Mutations in an antibody Fv modelled against a DUF1971 domain-containing protein

The target is a DUF1971 domain-containing protein from Erythrobacteraceae.

Target sequence: MSEARLKTYRQIGPFDETSLPAGLLAEHRLKPGTWGRLEMIAGAVMLVWDDEAGGRERLSAGDIARIPPQRPHHLEPEGPFTLSIAFQRPA

Starting Fv, numbered sequentially along each chain: VH: QVQLVQSGAEVRKPGASTKVSCKASGYTFTDHDIHWVRQAPGQGLEWMGIILPNIGYTTYAQKLQGRVTMTRDTSTSTVYMELSSLRSEDTAVYYCAREDIFDDDLSQPLAYWGQGTLVTVSS VL: QSVLTQPSSVSGTPGQRVTISCSGSSSIFRNHPMNWYQQLPGTAPKLLIYGNNNRLSGVPDRFSGSKSGTSASLAISGLQSEDEADYYCAANLQGDELAVFGGGTKLTVL

Predicted structure:
């Protein structure tokens, strides 16, 4: 159960520094029951957690980050990049 | 073509419950989330809650927590909204609405609406 | 009171340009795109604008949306008598309250 098989139900992107939705650069969170899968294709961004636990993760080409439901976060670009985003739910 | 068809008007007494159905067609039922929105006579739109039909997860407006239950039946592509302990202020038109996701902005608007179901609560 | 504030009414004459405002907290406007709905008398709401400024297919280009700071606006140019309706701004908050509507604005065409 904790290893729930996640299925992508929506894919968006790829995005670069000119096309990334502005909402991803500001604090936001995913719906209950919805996971994000962020895949870095090129360049780098910082994934910043905006809750009390905090934390920052530098993501570069080939990295994949999983974003859990309801956890506040935002992205901070570190120069040119390309990334894609999948929205997932338990199968 | 996407359609949301709701059950017919109801009259209920205070303290009773009402259960409104919303049958979806013209798309893959589990691919889109369904919201419920109500509108009291002469008033604005009030969000009630959302159901995620692929997993059955629900979130309700805080004001209605404890009185509202949303369910779905994937075999009939139907969502249900049940409101209990009815009061006169629950008199409203109840709408189901399908959320869309547009690639470029994550706005998730309610692009398709049912015809509405009038629920009248009177003694 | 709604967390999104709209004037209760606006009016204009045919051919004029009118604006309907929507304001709220900086966190709503910073983090969430604004959608706009039209509700003609006796009918369900209809999506006009999504993502602040994108017209849904079939919506006339005299309808436009914008968002800045802590406010958003729906503008209607070339006002027509059939534009008489209620208009709602709304946001999907993607948290515990997953949608919020403004209080609505009644547009009267004189």
């Amino acid at each position: 159960m904790s290893e729930a098989r996640l299925k992508t139900y929506r894919q968006i992107g790829p995005f670069d520094e000119t096309s990334l939705p502005a909402g991803l650069l500001a604090e936001h969170r995913l719906k209950p029951g919805t996971w994000g899968r962020l895949e870095m294709i090129a360049g780098a961004v910082m994934l910043v957690w905006d809750d009390e636990a905090g934390g920052r993760e530098r993501l570069s080409a080939g990295d994949i980050a999983r974003i859990p439901p309801q956890r506040p976060h935002h992205l901070e670009p570190e120069g040119p990049f390309t990334l894609s985003i999948a929205f997932q739910r338990p199968a | 073509q996407v359609q949301l068809v709701q059950s017919g008007a109801e009259v209920r007494k205070p303290g009773a419950s009402t259960k409104v159905s919303c049958k979806a067609s013209g798309y893959t039922f589990t691919d889109h989330d369904i919201h419920w929105v109500r509108q009291a006579p002469g008033q604005g739109l009030e969000w009630m809650g959302i159901i995620l039909p692929n997993i059955g997860y629900t979130t309700y407006a805080q004001k209605l927590q404890g009185r509202v239950t949303m369910t779905r039946d994937t075999s009939t592509s139907t969502v249900y909204m049940e409101l209990s302990s009815l009061r006169s202020e629950d008199t409203a038109v109840y709408y189901c609405a399908r959320e869309d996701i547009f690639d470029d902005d994550l706005s998730q608007p309610l692009a398709y609406w049912g015809q509405g179901t009038l629920v009248t609560v009177s003694s | 009171q709604s967390v999104l504030t709209q004037p209760s009414s606006v009016s204009g004459t045919p051919g004029q340009r009118v604006t309907i405002s929507c304001s709220g907290s900086s966190s709503i406007f910073r983090n969430h795109p604004m959608n706009w709905y039209q509700q003609l008398p006796g009918t369900a709401p209809k999506l006009l604008i999504y993502g602040n400024n994108n017209r849904l297919s079939g919506v006339p280009d005299r309808f436009s949306g914008s968002k800045s700071g802590t406010s958003a606006s729906l503008a209607i140019s070339g006002l027509q008598s059939e534009d008489e309706a209620d208009y709602y701004c709304a946001a999907n908050l993607q948290g515990d309250e997953l949608a919020v509507f403004g209080g609505g604005t009644k547009l009267t065409v004189l």

Every structure and binding outcome here comes from prediction, and nothing is measured.

The first mutant combines heavy-chain L52→S in CDR-H2 with I101→L and L106→I in CDR-H3. In the starting design, L52 lies against target R89, I101 packs and hydrogen-bonds with target R10, and L106 rests on target I12, L24 and F87. The mutant ranks lower, so the starting design remains the current lead. No reliable pose emerges, though lost bulk and altered branching may spoil the fit.

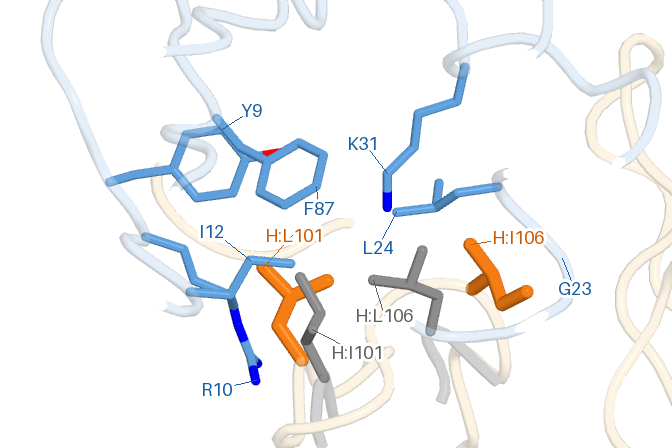
Heavy-chain L106→I and I101→L near target R10, I12, L24 and F87, with old side chains gray, new ones orange and target residues blue. Dashes in these pictures mark polar contacts in a single prediction; some don't hold up in repeat predictions, and the text doesn't count them.

Heavy-chain D33→Y (CDR-H1) and E99→D (CDR-H3) are tested with light-chain Q94→R (CDR-L3). Both acids form salt bridges with target K31, D33 also reaches target R89, and Q94 grazes target R29 to K31. The combination is predicted to be harmful, and its placement is uncertain. Removing one acid, shortening another and adding arginine probably suits this basic patch poorly.

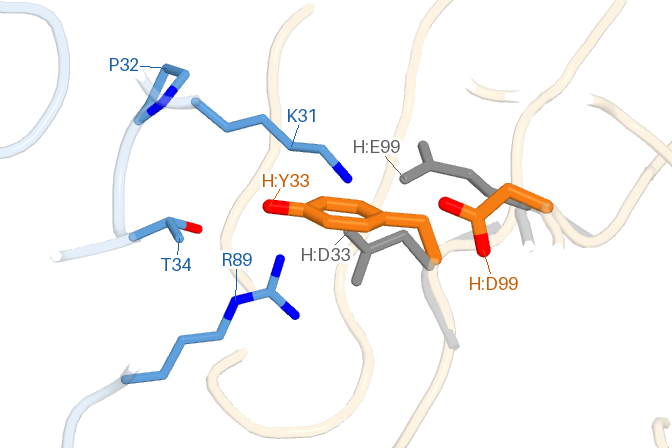
Heavy-chain D33→Y and E99→D, superimposed on the earlier pose, near target K31 and R89.

Heavy-chain D33→W and light-chain Q94→F put aromatic rings at the same salt-bridging and lightly touching positions. This mutant ranks lower. It too lacks a dependable pose, plausibly because tryptophan cannot replace the charge pairing.

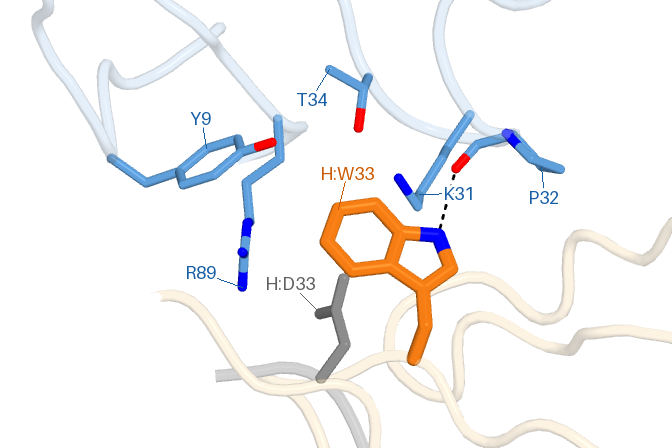
Heavy-chain D33→W beside target K31, P32 and R89.

Heavy-chain D31→W (CDR-H1) replaces a residue that brushes target Y9, while light-chain E97→Q (CDR-L3) neutralizes one with no lasting contact. The modelled interface improves, making this the current lead. W31 lies against target K7 and Y9, and Q97 against target P32. Heavy-chain L52 and I55 move onto P32, and heavy-chain T30 gains a backbone hydrogen bond to target R89. The added packing may explain the gain.

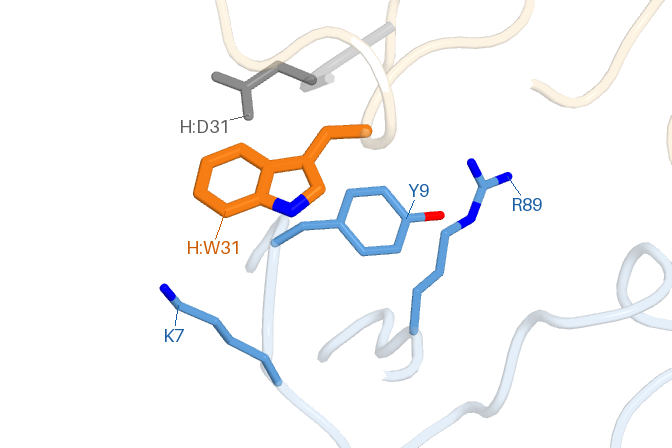
Heavy-chain D31→W beside target K7, Y9 and R89.

The next mutant carries heavy-chain I34→M (CDR-H1) and D103→S (CDR-H3) with light-chain N31→K (CDR-L1). I34 makes no steady contact, D103 forms a salt bridge with target R10, and N31 skims target A26. It ranks higher and becomes the current lead. M34 stays off the target, S103 bonds backbone to backbone with target G13, and the new lysine bonds to the backbone of target E27. These hydrogen bonds may outweigh the lost salt bridge and lost light-chain links to target R29.

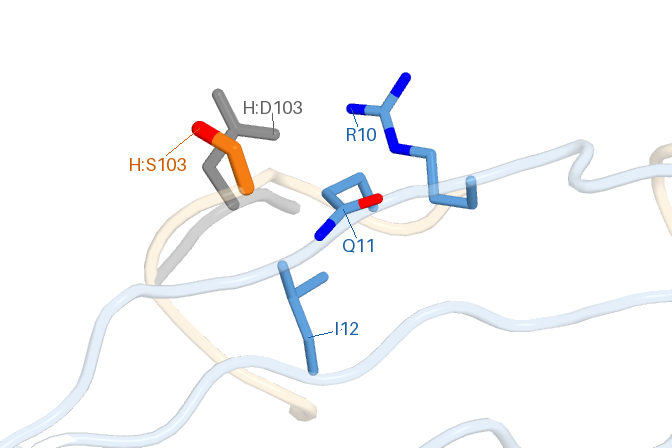
Heavy-chain D103→S near target R10, Q11 and I12.

Heavy-chain W31→M, N54→S (CDR-H2) and D104→Y (CDR-H3) alter residues that respectively pack against target K7 and Y9, hydrogen-bond to target R89, and graze target F15. The modelled interface deteriorates sharply. The pose shifts and Y104 meets target I12, but M31 and S54 keep only faint contacts, and heavy-chain L52 and I55 leave target P32. The new packing apparently cannot offset these losses.

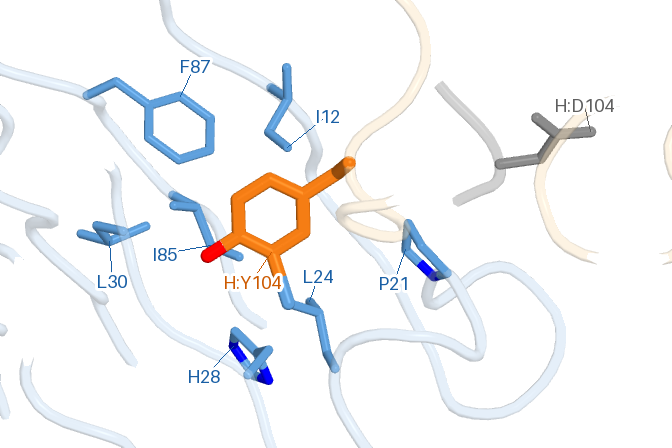
Heavy-chain D104→Y near target I12, L24 and F87, with the earlier binder superimposed on the new pose.

The reversion heavy-chain W31→D joins heavy-chain I101→F and S107→D (CDR-H3) and light-chain Q94→N. Beforehand, W31 covers target K7 and Y9, I101 contacts target R10 and F87, S107 has no steady partner, and Q94 brushes target K31. The set is predicted to be helpful and is carried forward as the current lead. F101 packs against target Y9 and R10, D31 keeps contact with Y9, and N94 settles against target K31. Heavy-chain D105, L106 and D107 make backbone hydrogen bonds to R10. A ring suits tyrosine and arginine neighbors and may help seat the loop, though its effect is not isolated.

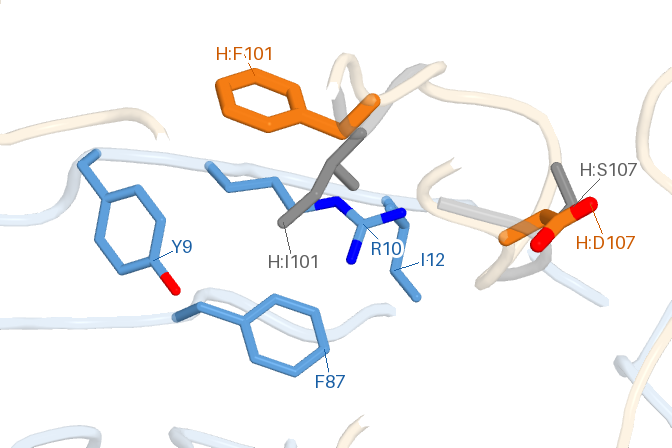
Heavy-chain I101→F and S107→D near target Y9, R10 and F87.

Heavy-chain D33→Y is now paired with heavy-chain D107→W. D33 bridges target K31 and R89, and D107 makes a backbone hydrogen bond to target R10. The mutant ranks far lower. In a shifted pose, Y33 hydrogen-bonds to target P32 and T34, and W107 rests on target G23. These contacts seem a poor exchange for the salt bridges, consistent with the earlier aromatic replacements of D33.

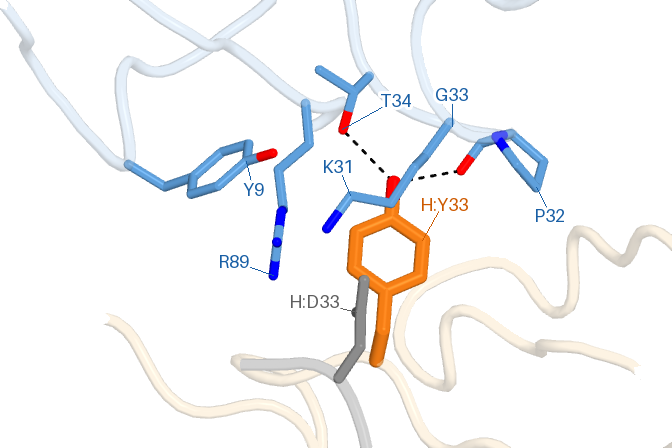
Heavy-chain D33→Y among target K31, P32, T34 and R89.

Heavy-chain I50→T and Y57→L in CDR-H2 accompany heavy-chain S103→N. The original residues respectively graze target K31, pack against target P32 and bond to target G13. Here the modelled interface deteriorates. L57 and N103 preserve their contacts, but T50 has none, and heavy-chain L52 and I55 slide off P32. Smaller CDR-H2 side chains may cradle the proline less well.

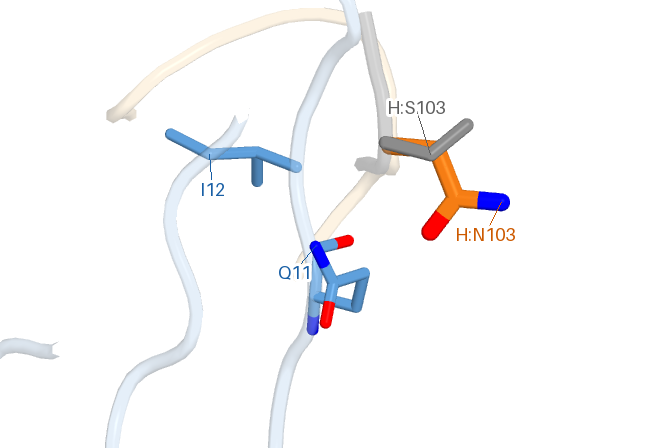
Heavy-chain S103→N near target Q11 and I12.

Heavy-chain Q108→E (CDR-H3) and light-chain Q97→D introduce acids where glutamines lie against target R10 and P32, respectively. The pair ranks lower. E108 gains salt bridges with target R10 and K31, but D97 scarcely reaches P32 and light-chain N94 loses its packing on target K31. The lost packing, or the cost of burying charge, may outweigh the new pairing.

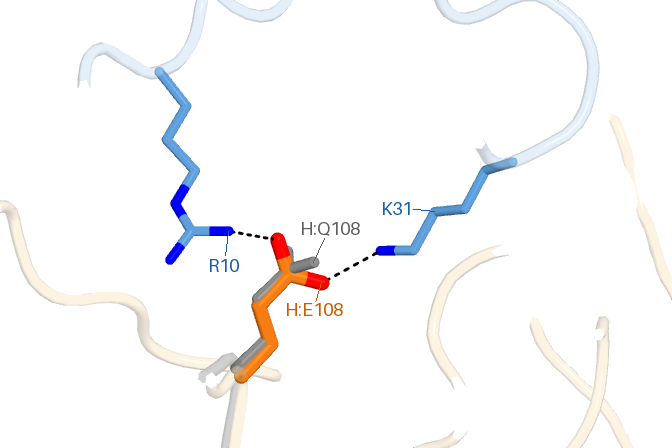
Heavy-chain Q108→E beside target R10 and K31.

Heavy-chain F101→I and F102→W change neighboring CDR-H3 rings, the first packed against target Y9 and R10, the second just touching target R10 and I12. Together they are predicted to be very harmful. Neither new residue holds a contact and the pose shifts, suggesting that the loop is unseated.

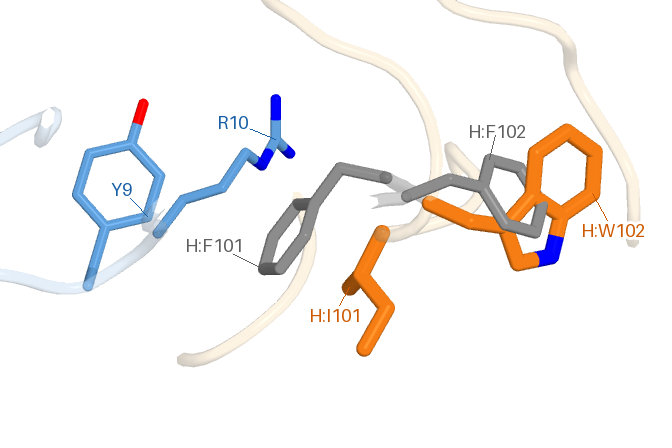
Heavy-chain F101→I and F102→W near target Y9 and R10.

Heavy-chain I55→V and F101→L come with light-chain N94→A and D96→F (CDR-L3). The old residues pack against target P32, Y9 with R10, and K31, respectively, while D96 forms a salt bridge with target R29. This mutant ranks much lower. The pose shifts, V55 moves to target P90, L101 and A94 make only glancing contacts, and F96 packs against R29 without charge pairing. Loosening several contacts at once probably accounts for the drop.

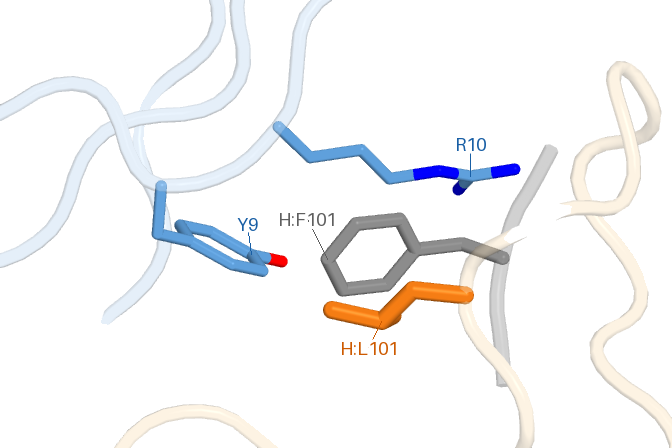
Heavy-chain F101→L beside target Y9 and R10.

Heavy-chain D105→S (CDR-H3) changes a residue with a backbone hydrogen bond to target R10, and light-chain P33→G (CDR-L1) changes one without steady contact. The modelled interface improves, and the mutant takes over as the current lead. S105 keeps the bond and G33 stays off the target, so the contacts do not explain the gain.

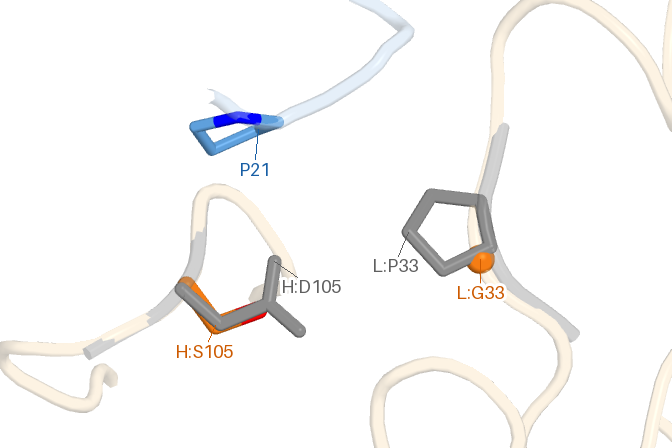
Heavy-chain D105→S and light-chain P33→G, with target P21.

Heavy-chain N54→R and F101→L replace residues packed against target R89 and against target Y9 and R10, respectively. A large predicted deterioration follows. Both retain their partners, but heavy-chain T30 loses its bond to R89. Repulsion between arginines and loss of the flat ring are both plausible causes.

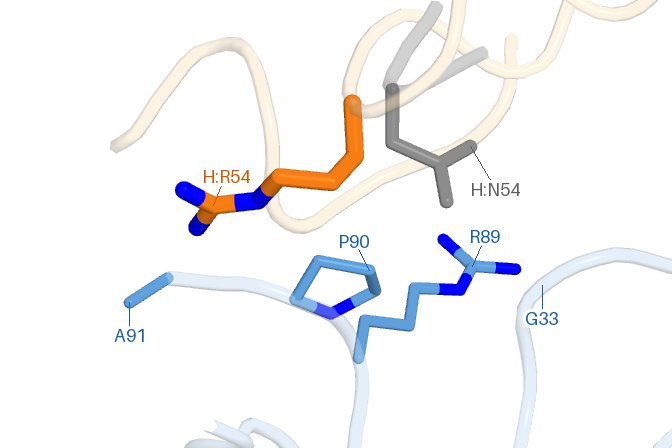
Heavy-chain N54→R near target R89 and P90.

Heavy-chain F102→Y and light-chain R30→G (CDR-L1) affect residues that only skim the target, F102 at R10 and I12, and R30 at A22, G23 and A26. The pair is predicted to be harmless, ranking about level with the current lead, which is retained. Both replacements remain marginal contacts, which probably explains the tolerance.

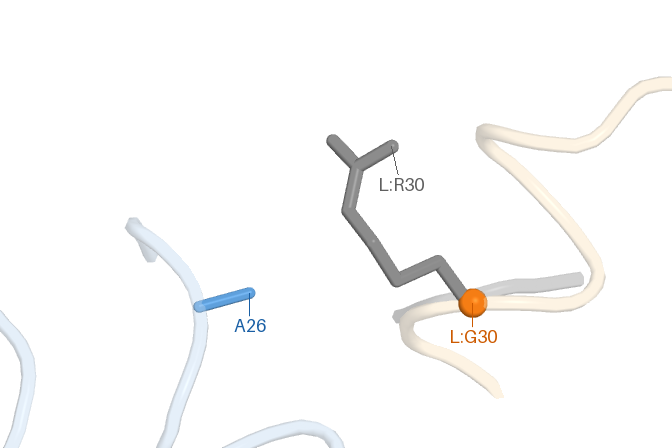
Light-chain R30→G near target A26.

Light-chain R30→G is also tested with heavy-chain S105→V and light-chain N54→K (CDR-L2). R30 brushes target A22, G23 and A26, S105 has a backbone bond to target R10, and N54 has no steady contact. The mutant ranks far lower. It adopts a different pose, with V105 against target H28, K54 against target A26 and G30 out of contact. Since R30→G is tolerated in the preceding mutant, the valine or lysine is the likelier cause.

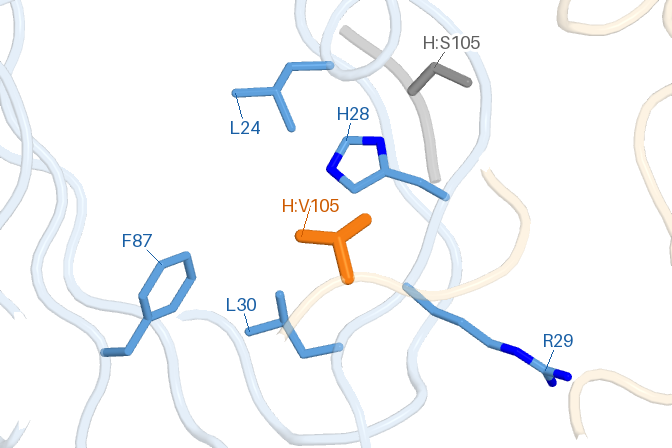
Heavy-chain S105→V near target L24, H28 and R29, with the earlier binder superimposed on the new pose.

The best design is the mutant that adds heavy-chain D105→S and light-chain P33→G. It also carries heavy-chain I34→M, I101→F, D103→S and S107→D, and light-chain N31→K, Q94→N and E97→Q. It ranks far above the start, with a confidently predicted interface.

Final sequence: VH: QVQLVQSGAEVRKPGASTKVSCKASGYTFTDHDMHWVRQAPGQGLEWMGIILPNIGYTTYAQKLQGRVTMTRDTSTSTVYMELSSLRSEDTAVYYCAREDFFSDSLDQPLAYWGQGTLVTVSS VL: QSVLTQPSSVSGTPGQRVTISCSGSSSIFRKHGMNWYQQLPGTAPKLLIYGNNNRLSGVPDRFSGSKSGTSASLAISGLQSEDEADYYCAANLNGDQLAVFGGGTKLTVL

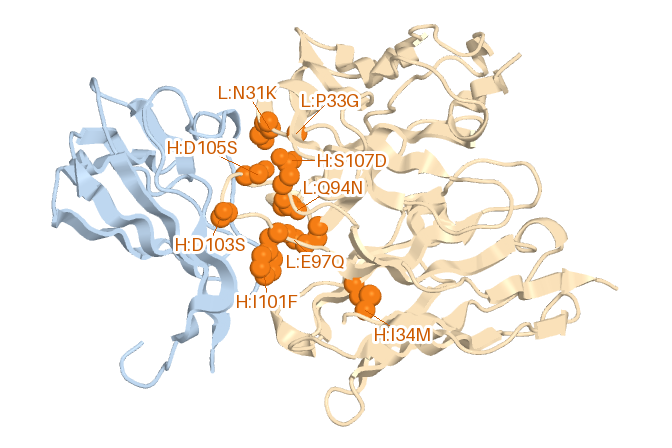
The final complex, with the target pale blue, the binder pale orange and side chains that differ from the start as orange spheres.

The predictions favor acids at heavy-chain positions 33 and 99, facing target K31 and R89. They favor a CDR-H3 with phenylalanine at 101 against target Y9 and R10, leucine at 106 against target I12, P21, G23 and L24, and small polar residues at 103 and 105, whose backbone bonds reach target G13 and R10. Target P32 is best surrounded by hydrophobic heavy-chain L52, I55 and Y57 and neutral light-chain Q97. Light-chain N94 packs against target K31, and the lysine at light-chain position 31 reaches the backbone of target E27.

The predictions disfavor mutants with aromatics at heavy-chain position 33, aliphatic replacements for heavy-chain F101, smaller side chains around target P32, or arginine beside target R89. Extra salt bridges alone do not guarantee a higher rank. Because every mutant combines several mutations, these preferences for individual positions remain inferences.